A histidine stands on a loop at the edge of this site, beside a hydrophobic pocket lined with phenylalanines. The target is the FKBP-type PPIase domain of trigger factor from Helicobacter pylori, and the binder is an antibody Fv. All structures and binding effects here come from computation, not experiment.

Target sequence: DDKLTIDFEGFIDNAPFEGGKAENFNLILGSKQMLEDFEKALLGMQAGEEKEFPLTFPSKYHAEHLAGKEAFFKVKLHQIQAREML

Starting design: VH: QVQLKQSGPGLVQPSQSLSITCTVSGFSLRNYDIHWVRQSPGKGLEWLGVIGVLGTTTYNTPFTSRLSINKDNSKSQVFFKMNSLQSNDTAIYYCARMPVMRPPAFDYWGQGTLVTVSA VL: DILLTQSPVILSVSPGERVSFSCRASQSVDDYLHWYQQRTNGSPRLLIKYADVLEDGIPSRFSGSGSGTDFTLSINSVESEDIADYYCQQAEDKPYTFGAGTKLELK

Backbone model:
Amino acid sequence: DDKLTIDFEGFIDNAPFEGGKAENFNLILGSKQMLEDFEKALLGMQAGEEKEFPLTFPSKYHAEHLAGKEAFFKVKLHQIQAREML
Amino acid sequence: QVQLKQSGPGLVQPSQSLSITCTVSGFSLRNYDIHWVRQSPGKGLEWLGVIGVLGTTTYNTPFTSRLSINKDNSKSQVFFKMNSLQSNDTAIYYCARMPVMRPPAFDYWGQGTLVTVSA
Amino acid sequence: DILLTQSPVILSVSPGERVSFSCRASQSVDDYLHWYQQRTNGSPRLLIKYADVLEDGIPSRFSGSGSGTDFTLSINSVESEDIADYYCQQAEDKPYTFGAGTKLELK
Repeated sequence: DDKLTIDFEGFIDNAPFEGGKAENFNLILGSKQMLEDFEKALLGMQAGEEKEFPLTFPSKYHAEHLAGKEAFFKVKLHQIQAREML
Repeated sequence: QVQLKQSGPGLVQPSQSLSITCTVSGFSLRNYDIHWVRQSPGKGLEWLGVIGVLGTTTYNTPFTSRLSINKDNSKSQVFFKMNSLQSNDTAIYYCARMPVMRPPAFDYWGQGTLVTVSA
Repeated sequence: DILLTQSPVILSVSPGERVSFSCRASQSVDDYLHWYQQRTNGSPRLLIKYADVLEDGIPSRFSGSGSGTDFTLSINSVESEDIADYYCQQAEDKPYTFGAGTKLELK
């Protein structure tokens, strides 16, 4: 349920791919905004941390040019905002 | 601010061609697929096709022989062309965007272009 | 093509009532089922994605549930601004398909 503010860039065959980059992207964990494996890779990161991780797109994927492709992502976590209860 | 602005309404004679330009702002065509959907009284909302971030197109089967979608990333424009229109092609035509890295849903739509094919 | 059947065709309710919209798919679409609102003379507006994820900027009175073939959109307390047509759409397989819609009106 935490809200993360991240930069990310994805690569296939060591080249960036179209549609795979964002800056100051707000991601709510558990919201299905990104692939499950992408969200899992961010677990345990701290603000200010950078991480690289592999990601294989599902063989059935709406962006057909990415389907089944092996990529890796570079992510920088800027901020973590916990969900607060009143 | 994300916008998809479509060319104005059209009256089309039978057997003629329809052309609609979808001009986008607030995002890059290099990062989003652009889909086309029409809405008619007879068939409701009907998916027509898509042009992807790499320029590859996929068309719904009934339209493959007469639909052409192209784009110009530098002008932020997507061009929809459909040939051989008949009266049952009367509909509101929409362009809509779909993210590549996000869930496959149409998060922003154009305002629609009413196309009337005279009987 | 995957057929989406929405029911009922029309919902007539008073402000503040809870309403539910049904969408049934002819085959499993897993959770690739989205809901849109369309007001008179407006374009469709994404409300719910992946069956149960609320789109940013959509009021919390809207919610979605279901997976596979049976899906529900709910408004827990209808407001006058909710008068619109509501559509489900599947994105499991191309061609993407939509239901025929449910009209929400106030009594």

Numbering runs sequentially along each chain. Antibody residues are labelled heavy or light, and all others belong to the target. At the start, the CDR-H3 loop folds around that histidine, His62, and sets heavy Met101 among Phe17, Met34, Phe57 and Phe73. Salt bridges to Glu18, Lys32, Lys60 and Glu64 ring the site.

## Trial 1: A longer acid

Light D93E lengthens an aspartate that forms a salt bridge with Lys60. With this change, predicted binding holds steady, and the starting design remains the current lead. The glutamate finds no lasting partner, which suggests that this bridge contributes little.

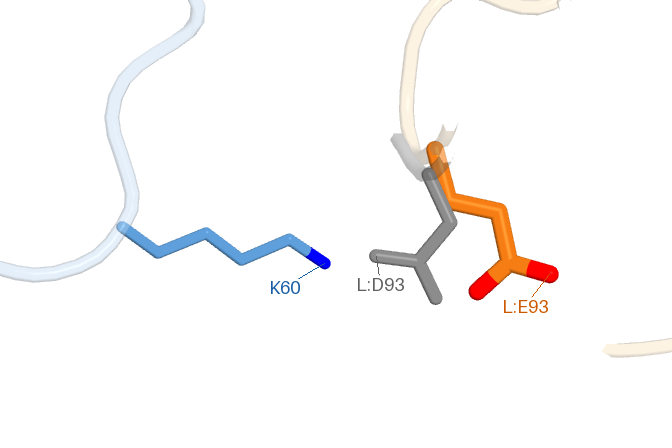
Light D93E near Lys60, with the old side chain gray, the new one orange and the target residue blue. Dashes in these pictures mark polar contacts in a single prediction; the text goes by what most predictions agree on, which may be fewer bonds.

## Trial 2: Remodelling CDR-H3

Heavy P99F/R102T/P104A replaces two prolines that contact His62 and an arginine lying against Phe25. The likely effect is that binding gets stronger, and all three changes carry forward.

Heavy Phe99 keeps the backbone hydrogen bond to His62 and settles against Phe25 and Met34. Heavy Thr102 bonds to the Lys32 backbone and, through its own backbone, to Tyr61 and His62, while heavy Ala104 only grazes His62. An aromatic ring plausibly suits this nonpolar surface, though the credit cannot be divided.

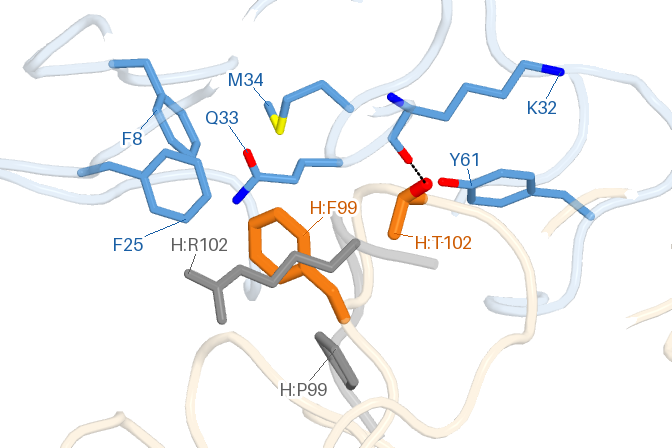
Heavy P99F/R102T with Phe25, Lys32, Met34 and Tyr61.

## Trial 3: Backbone partners

Heavy N31D/A104H comes with light K49R. Heavy Asn31 hydrogen-bonds to the backbone of Gly19 and Lys21, light Lys49 bonds to that of Ser31, and heavy Ala104 brushes His62. Here the changes sharply lower predicted binding.

Heavy His104 rests against His62, but the other two positions lose their bonds. Aspartate lacks the hydrogen-bond donor of asparagine, which may explain part of the loss.

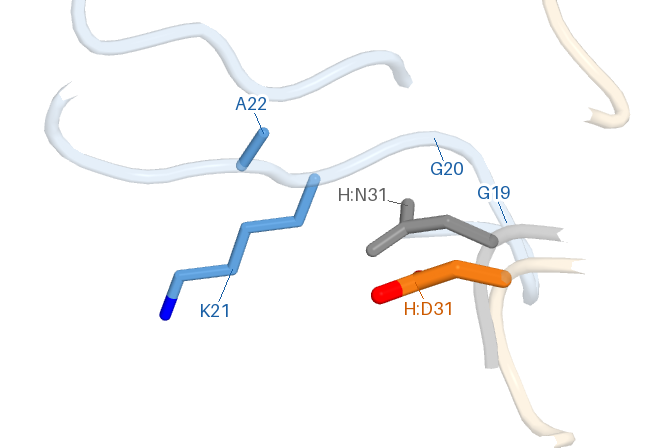
Heavy N31D beside Gly19, Gly20, Lys21 and Ala22.

## Trial 4: Neutral polar side chains

Heavy R30S/V100N and light E92Q replace an arginine paired with Glu18, a valine whose backbone bonds to Tyr61, and a glutamate paired with Lys60. With these changes, modelled binding weakens greatly.

Heavy Ser30 retains only a backbone bond to Gly19, and the other new residues make glancing contact. Losing both salt bridges is a plausible cause, although the asparagine may share the blame.

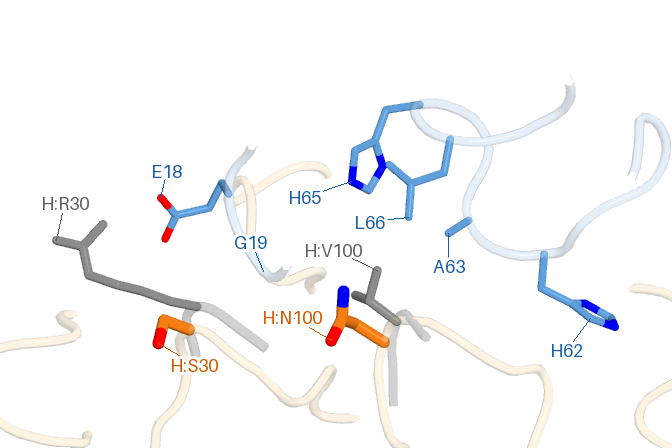
Heavy R30S/V100N with Glu18, Gly19, His62 and Ala63.

## Trial 5: Heavy positions 52 and 98

Heavy G52D/M98I changes a glycine with no stable target contact and a methionine lying against His62. The likely effect is that binding gets stronger, and the pair joins the current lead.

Heavy Asp52 has no lasting partner, and heavy Ile98 scarcely reaches His62. Light Glu92 gains packing against Lys60, while light Asp31 loses its bridge to Lys32. These contacts do not explain the gain.

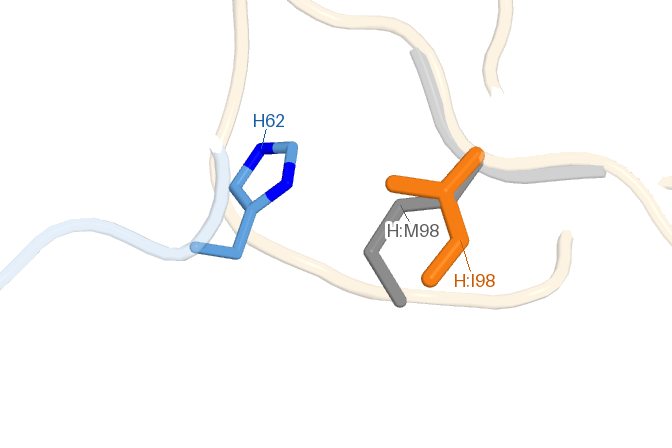
Heavy M98I beside His62.

## Trial 6: An amide becomes a ring

Heavy N31F alone replaces the asparagine bonded to the Gly19 and Lys21 backbone. Here the change lowers computed binding by a wide margin.

The ring lies against both residues but cannot hydrogen-bond, and heavy Met101 loses its contacts with Leu35 and Phe38. Nonpolar packing appears to be a poor substitute for a polar partner along this backbone.

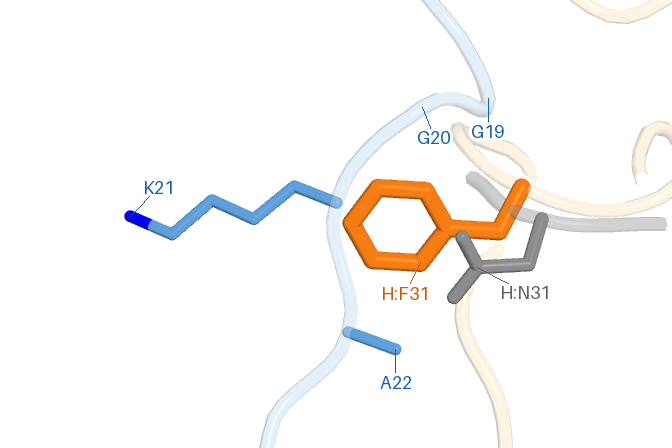
Heavy N31F beside Gly19, Gly20, Lys21 and Ala22.

## Trial 7: Pocket and rim

Heavy V53Y/M101V and light E92R alter a valine against Glu18, the methionine in the phenylalanine pocket, and the glutamate paired with Lys60. With these changes, predicted binding weakens severely.

The complex cannot be modelled reliably, so the new contacts are unknown. Valine may be too short to fill the pocket, and arginine may repel Lys60.

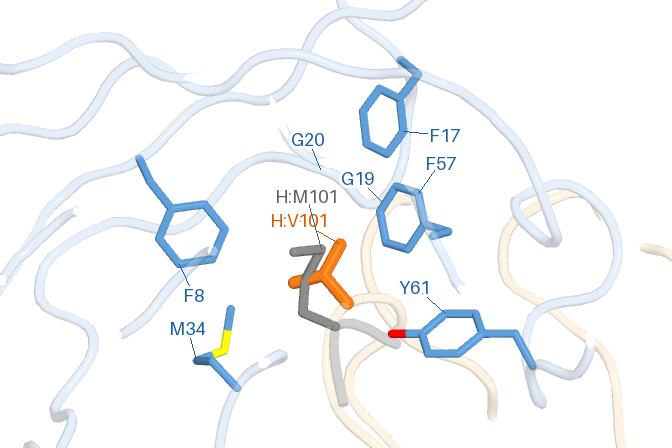
Heavy M101V with Phe8, Phe17, Met34 and Phe57.

## Trial 8: Moving hydroxyl groups

Heavy I98S/T102L comes with light K94S. The isoleucine and lysine only brush the target, whereas heavy Thr102 bonds to Lys32, Tyr61 and His62 and lies against Gln33 and Met34. The likely effect is that binding gets much weaker.

No dependable structure emerges. The threonine has the most contacts to lose, making its replacement a reasonable but unproven suspect.

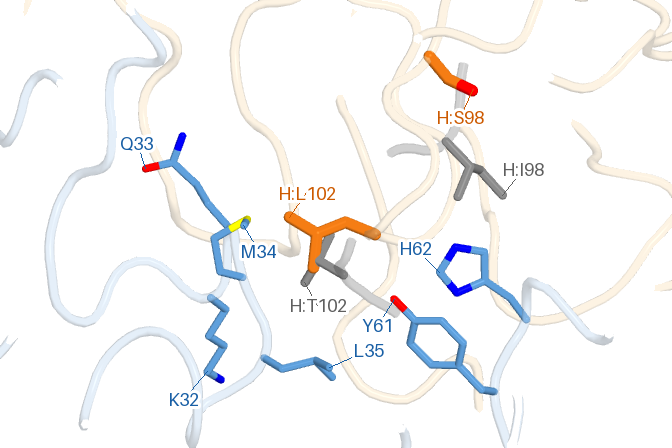
Heavy I98S/T102L with Lys32, Gln33, Met34 and His62.

## Trial 9: Serine in CDR-H3

Heavy V100S replaces the valine whose backbone bonds to Tyr61. Here the change raises predicted binding, and it enters the current lead.

The serine merely skims Ala63 and His65, but its neighbours rearrange. Heavy Met101 takes over the bond to Tyr61 while releasing Leu35 and Phe38, and heavy Pro103 meets His62 and Ala63. The benefit may come from how the whole loop settles.

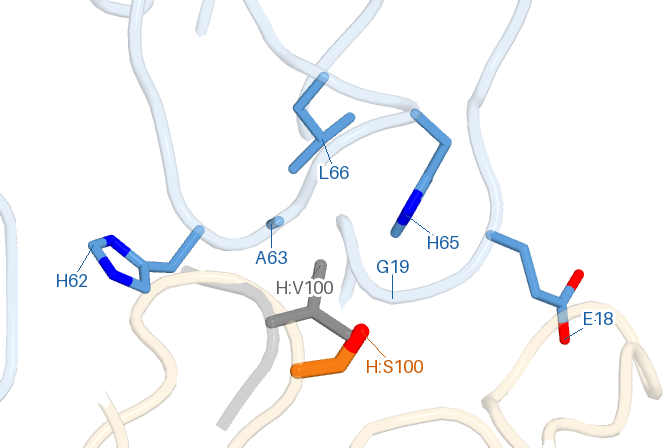
Heavy V100S with Gly19, His62, Ala63 and His65.

## Trial 10: A tyrosine hydroxyl

Light Y32F removes the hydroxyl from a ring that both touches and hydrogen-bonds to His62. With this change, computed binding holds steady, and the current lead keeps its tyrosine. Phenylalanine preserves the packing, so the hydrogen bond seems dispensable.

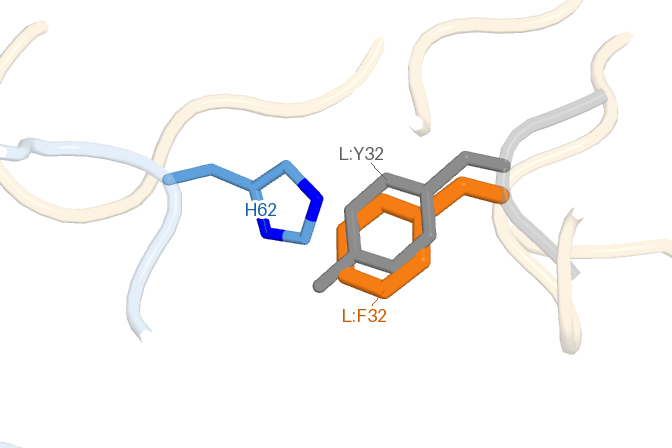
Light Y32F beside His62.

## Trial 11: Three hydrogen-bond donors

Heavy N31W/T102V and light K49T replace side chains bonded to the target backbone, respectively at Gly19 and Lys21, at Gln33, and at Ser31. The likely effect is that binding gets far weaker.

Heavy Trp31 leans on Lys21, heavy Val102 keeps the packing against Gln33 and Met34, and light Thr49 loses touch. All those side-chain hydrogen bonds disappear, which probably outweighs the contacts gained elsewhere.

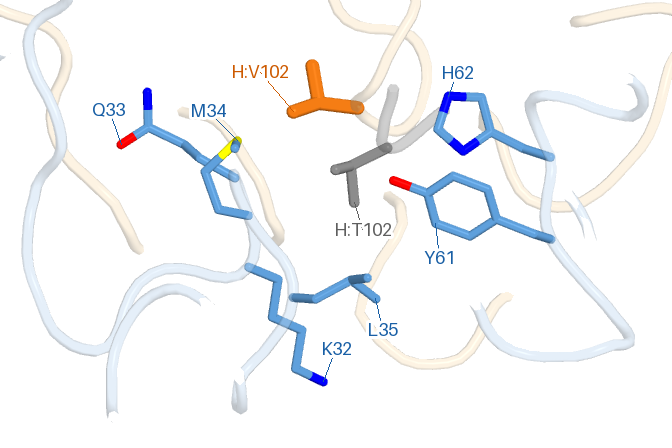
Heavy T102V with Gln33, Met34, Tyr61 and His62.

## Trial 12: A charge in CDR-H2

Heavy T58K replaces a threonine with no stable target contact. Here the change keeps predicted binding steady and is not carried forward. The lysine also finds no partner, presumably because it sits too far from the target.

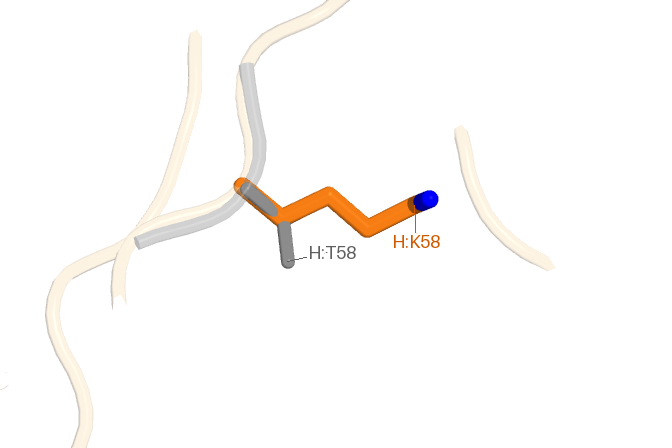
Heavy T58K, with no target residue close enough to draw.

## Trial 13: Serine, proline and tyrosine

Heavy S100N/P103K and light Y50I replace a serine near Ala63 and His65, a proline against His62 and Ala63, and a tyrosine against Lys32. With these changes, modelled binding weakens markedly.

The antibody shifts on the target. Heavy Asn100 bonds through its backbone to His62 and light Ile50 still meets Lys32, but heavy Lys103 only grazes Lys32 and Gln33. Losing proline's rigidity and bringing like charges together could both contribute.

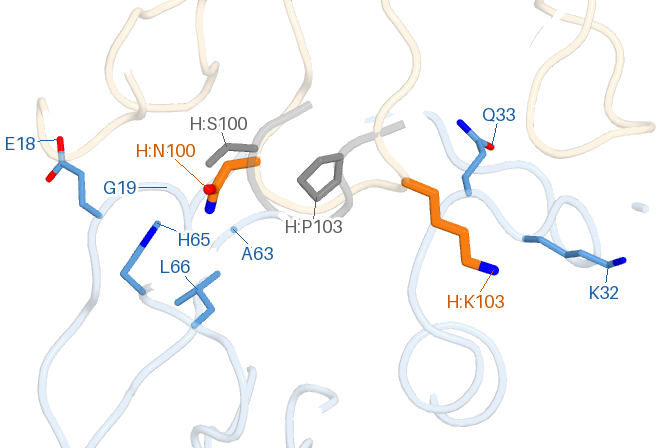
Heavy S100N/P103K with Lys32, Gln33, Ala63 and His65.

## Trial 14: Shorter side chains at the rim

Heavy V53S and light Y32S/K49L change residues contacting Glu18, His62 and the Ser31 backbone, respectively. The likely effect is that binding gets much weaker.

The antibody shifts, and the new side chains touch the target faintly or not at all. Unlike phenylalanine in trial 10, light Ser32 offers His62 no ring. That may matter, but the accompanying losses prevent a firm assignment.

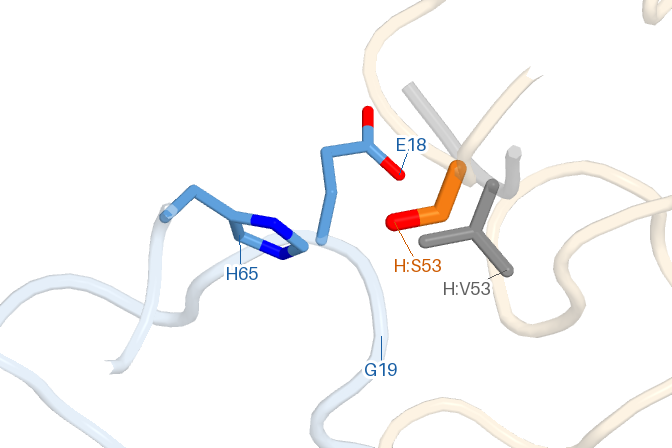
Heavy V53S with Glu18, Gly19 and His65.

## Trial 15: Charge on the light chain

Heavy L54M and light Y50K/E92L replace a leucine against Glu18 and His65, the tyrosine against Lys32, and a glutamate now hydrogen-bonded to His62. Here the changes steeply lower expected binding.

Heavy Met54 keeps the leucine's partners, whereas light Lys50 and light Leu92 scarcely reach Lys32 and Lys60. A more positive light chain probably suits these target lysines poorly.

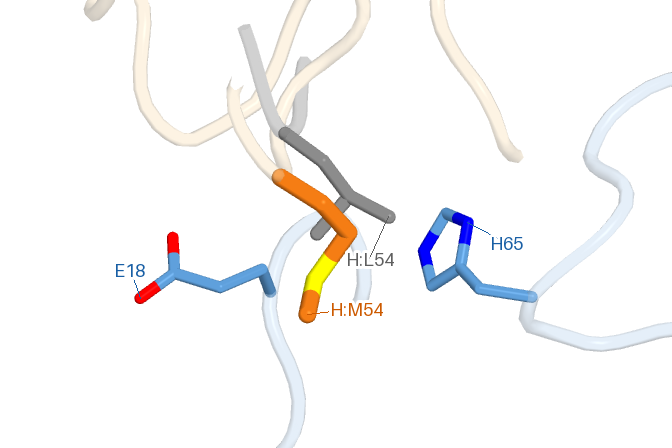
Heavy L54M with Glu18 and His65.

## Trial 16: Small residues in both CDR3 loops

Heavy S100V/A105V and light A91S restore an earlier valine and replace two alanines. Heavy Ser100 skims Ala63 and His65, heavy Ala105 has no stable contact, and light Ala91 brushes His62. With these changes, predicted binding improves, giving a new current lead.

Heavy Val100 meets Gly19 and bonds to Tyr61 through its backbone, and heavy Met101 regains Leu35 and Phe38. Neither alanine replacement holds a target contact. Since serine outdoes valine in trial 9, one or both may help indirectly, perhaps by supporting the loop.

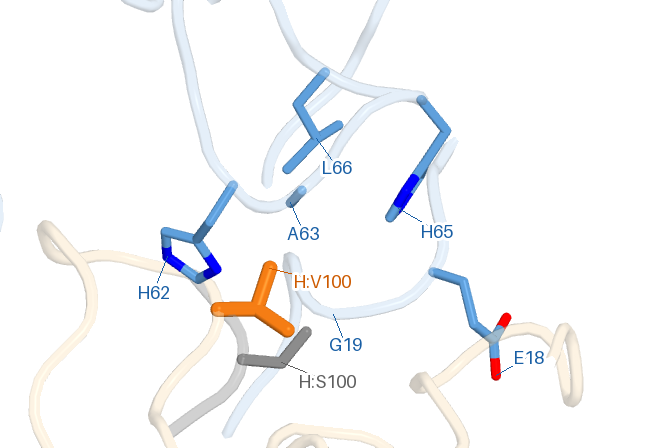
Heavy S100V with Gly19, His62, Ala63 and His65.

## Trial 17: Two acids and a glycine

Heavy N31D/T102E and light Y96G replace the asparagine bonded to Gly19 and Lys21, the threonine contacting Met34, Tyr61 and His62, and a tyrosine grazing His62. The likely effect is that binding gets far weaker.

Heavy Glu102 finds Phe25 and Gln33, but heavy Asp31 loses the bonds to the target backbone, light Gly96 has no partner, and heavy Met101 releases Leu35 and Phe38. As in trial 3, the missing amide may be partly responsible.

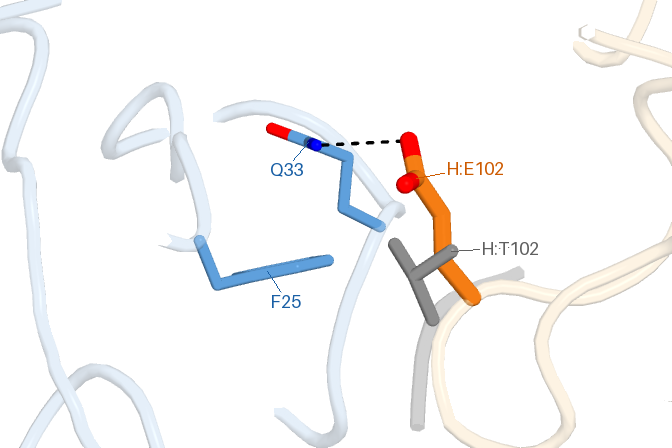
Heavy T102E with Phe25 and Gln33, the old binder laid onto the new pose.

## What this target wants

The best design comes from trial 16 and is predicted to bind far better than the start. It carries heavy G52D/M98I/P99F/R102T/P104A/A105V and light A91S.

Final design: VH: QVQLKQSGPGLVQPSQSLSITCTVSGFSLRNYDIHWVRQSPGKGLEWLGVIDVLGTTTYNTPFTSRLSINKDNSKSQVFFKMNSLQSNDTAIYYCARIFVMTPAVFDYWGQGTLVTVSA VL: DILLTQSPVILSVSPGERVSFSCRASQSVDDYLHWYQQRTNGSPRLLIKYADVLEDGIPSRFSGSGSGTDFTLSINSVESEDIADYYCQQSEDKPYTFGAGTKLELK

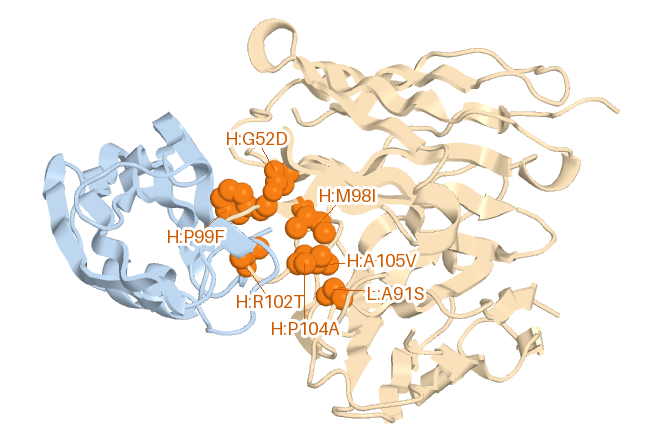
The final complex, with the target pale blue, the binder pale orange and the side chains that differ from the start as orange spheres.

The predictions favor an interface built on CDR-H3. A long nonpolar side chain, heavy Met101, fills the pocket of Phe8, Met34, Phe38, Phe57 and Phe73, and an aromatic one, heavy Phe99, covers Phe25 and Met34. The loop's backbone bonds to Tyr61 and His62, with compact residues favored alongside: valine or serine at heavy 100, depending on context, threonine at heavy 102 and proline at heavy 103.

Around this core, the favored designs offer donors to the target backbone through heavy Asn31 and light Lys49, and pair opposite charges, heavy Arg30 with Glu18 and light Glu92 with Lys60. Heavy Val53 and heavy Leu54 supply packing at Glu18, as light Tyr50 does at Lys32. The light Asp93 bridge and the light Tyr32 hydroxyl appear optional.

The clearest predicted penalty, isolated by a single change, is for an aromatic ring at heavy 31. Grouped changes argue more tentatively against shortening the pocket methionine, replacing heavy Thr102 or heavy Pro103, giving up the backbone donors, and placing positive charge opposite Lys32 or Lys60.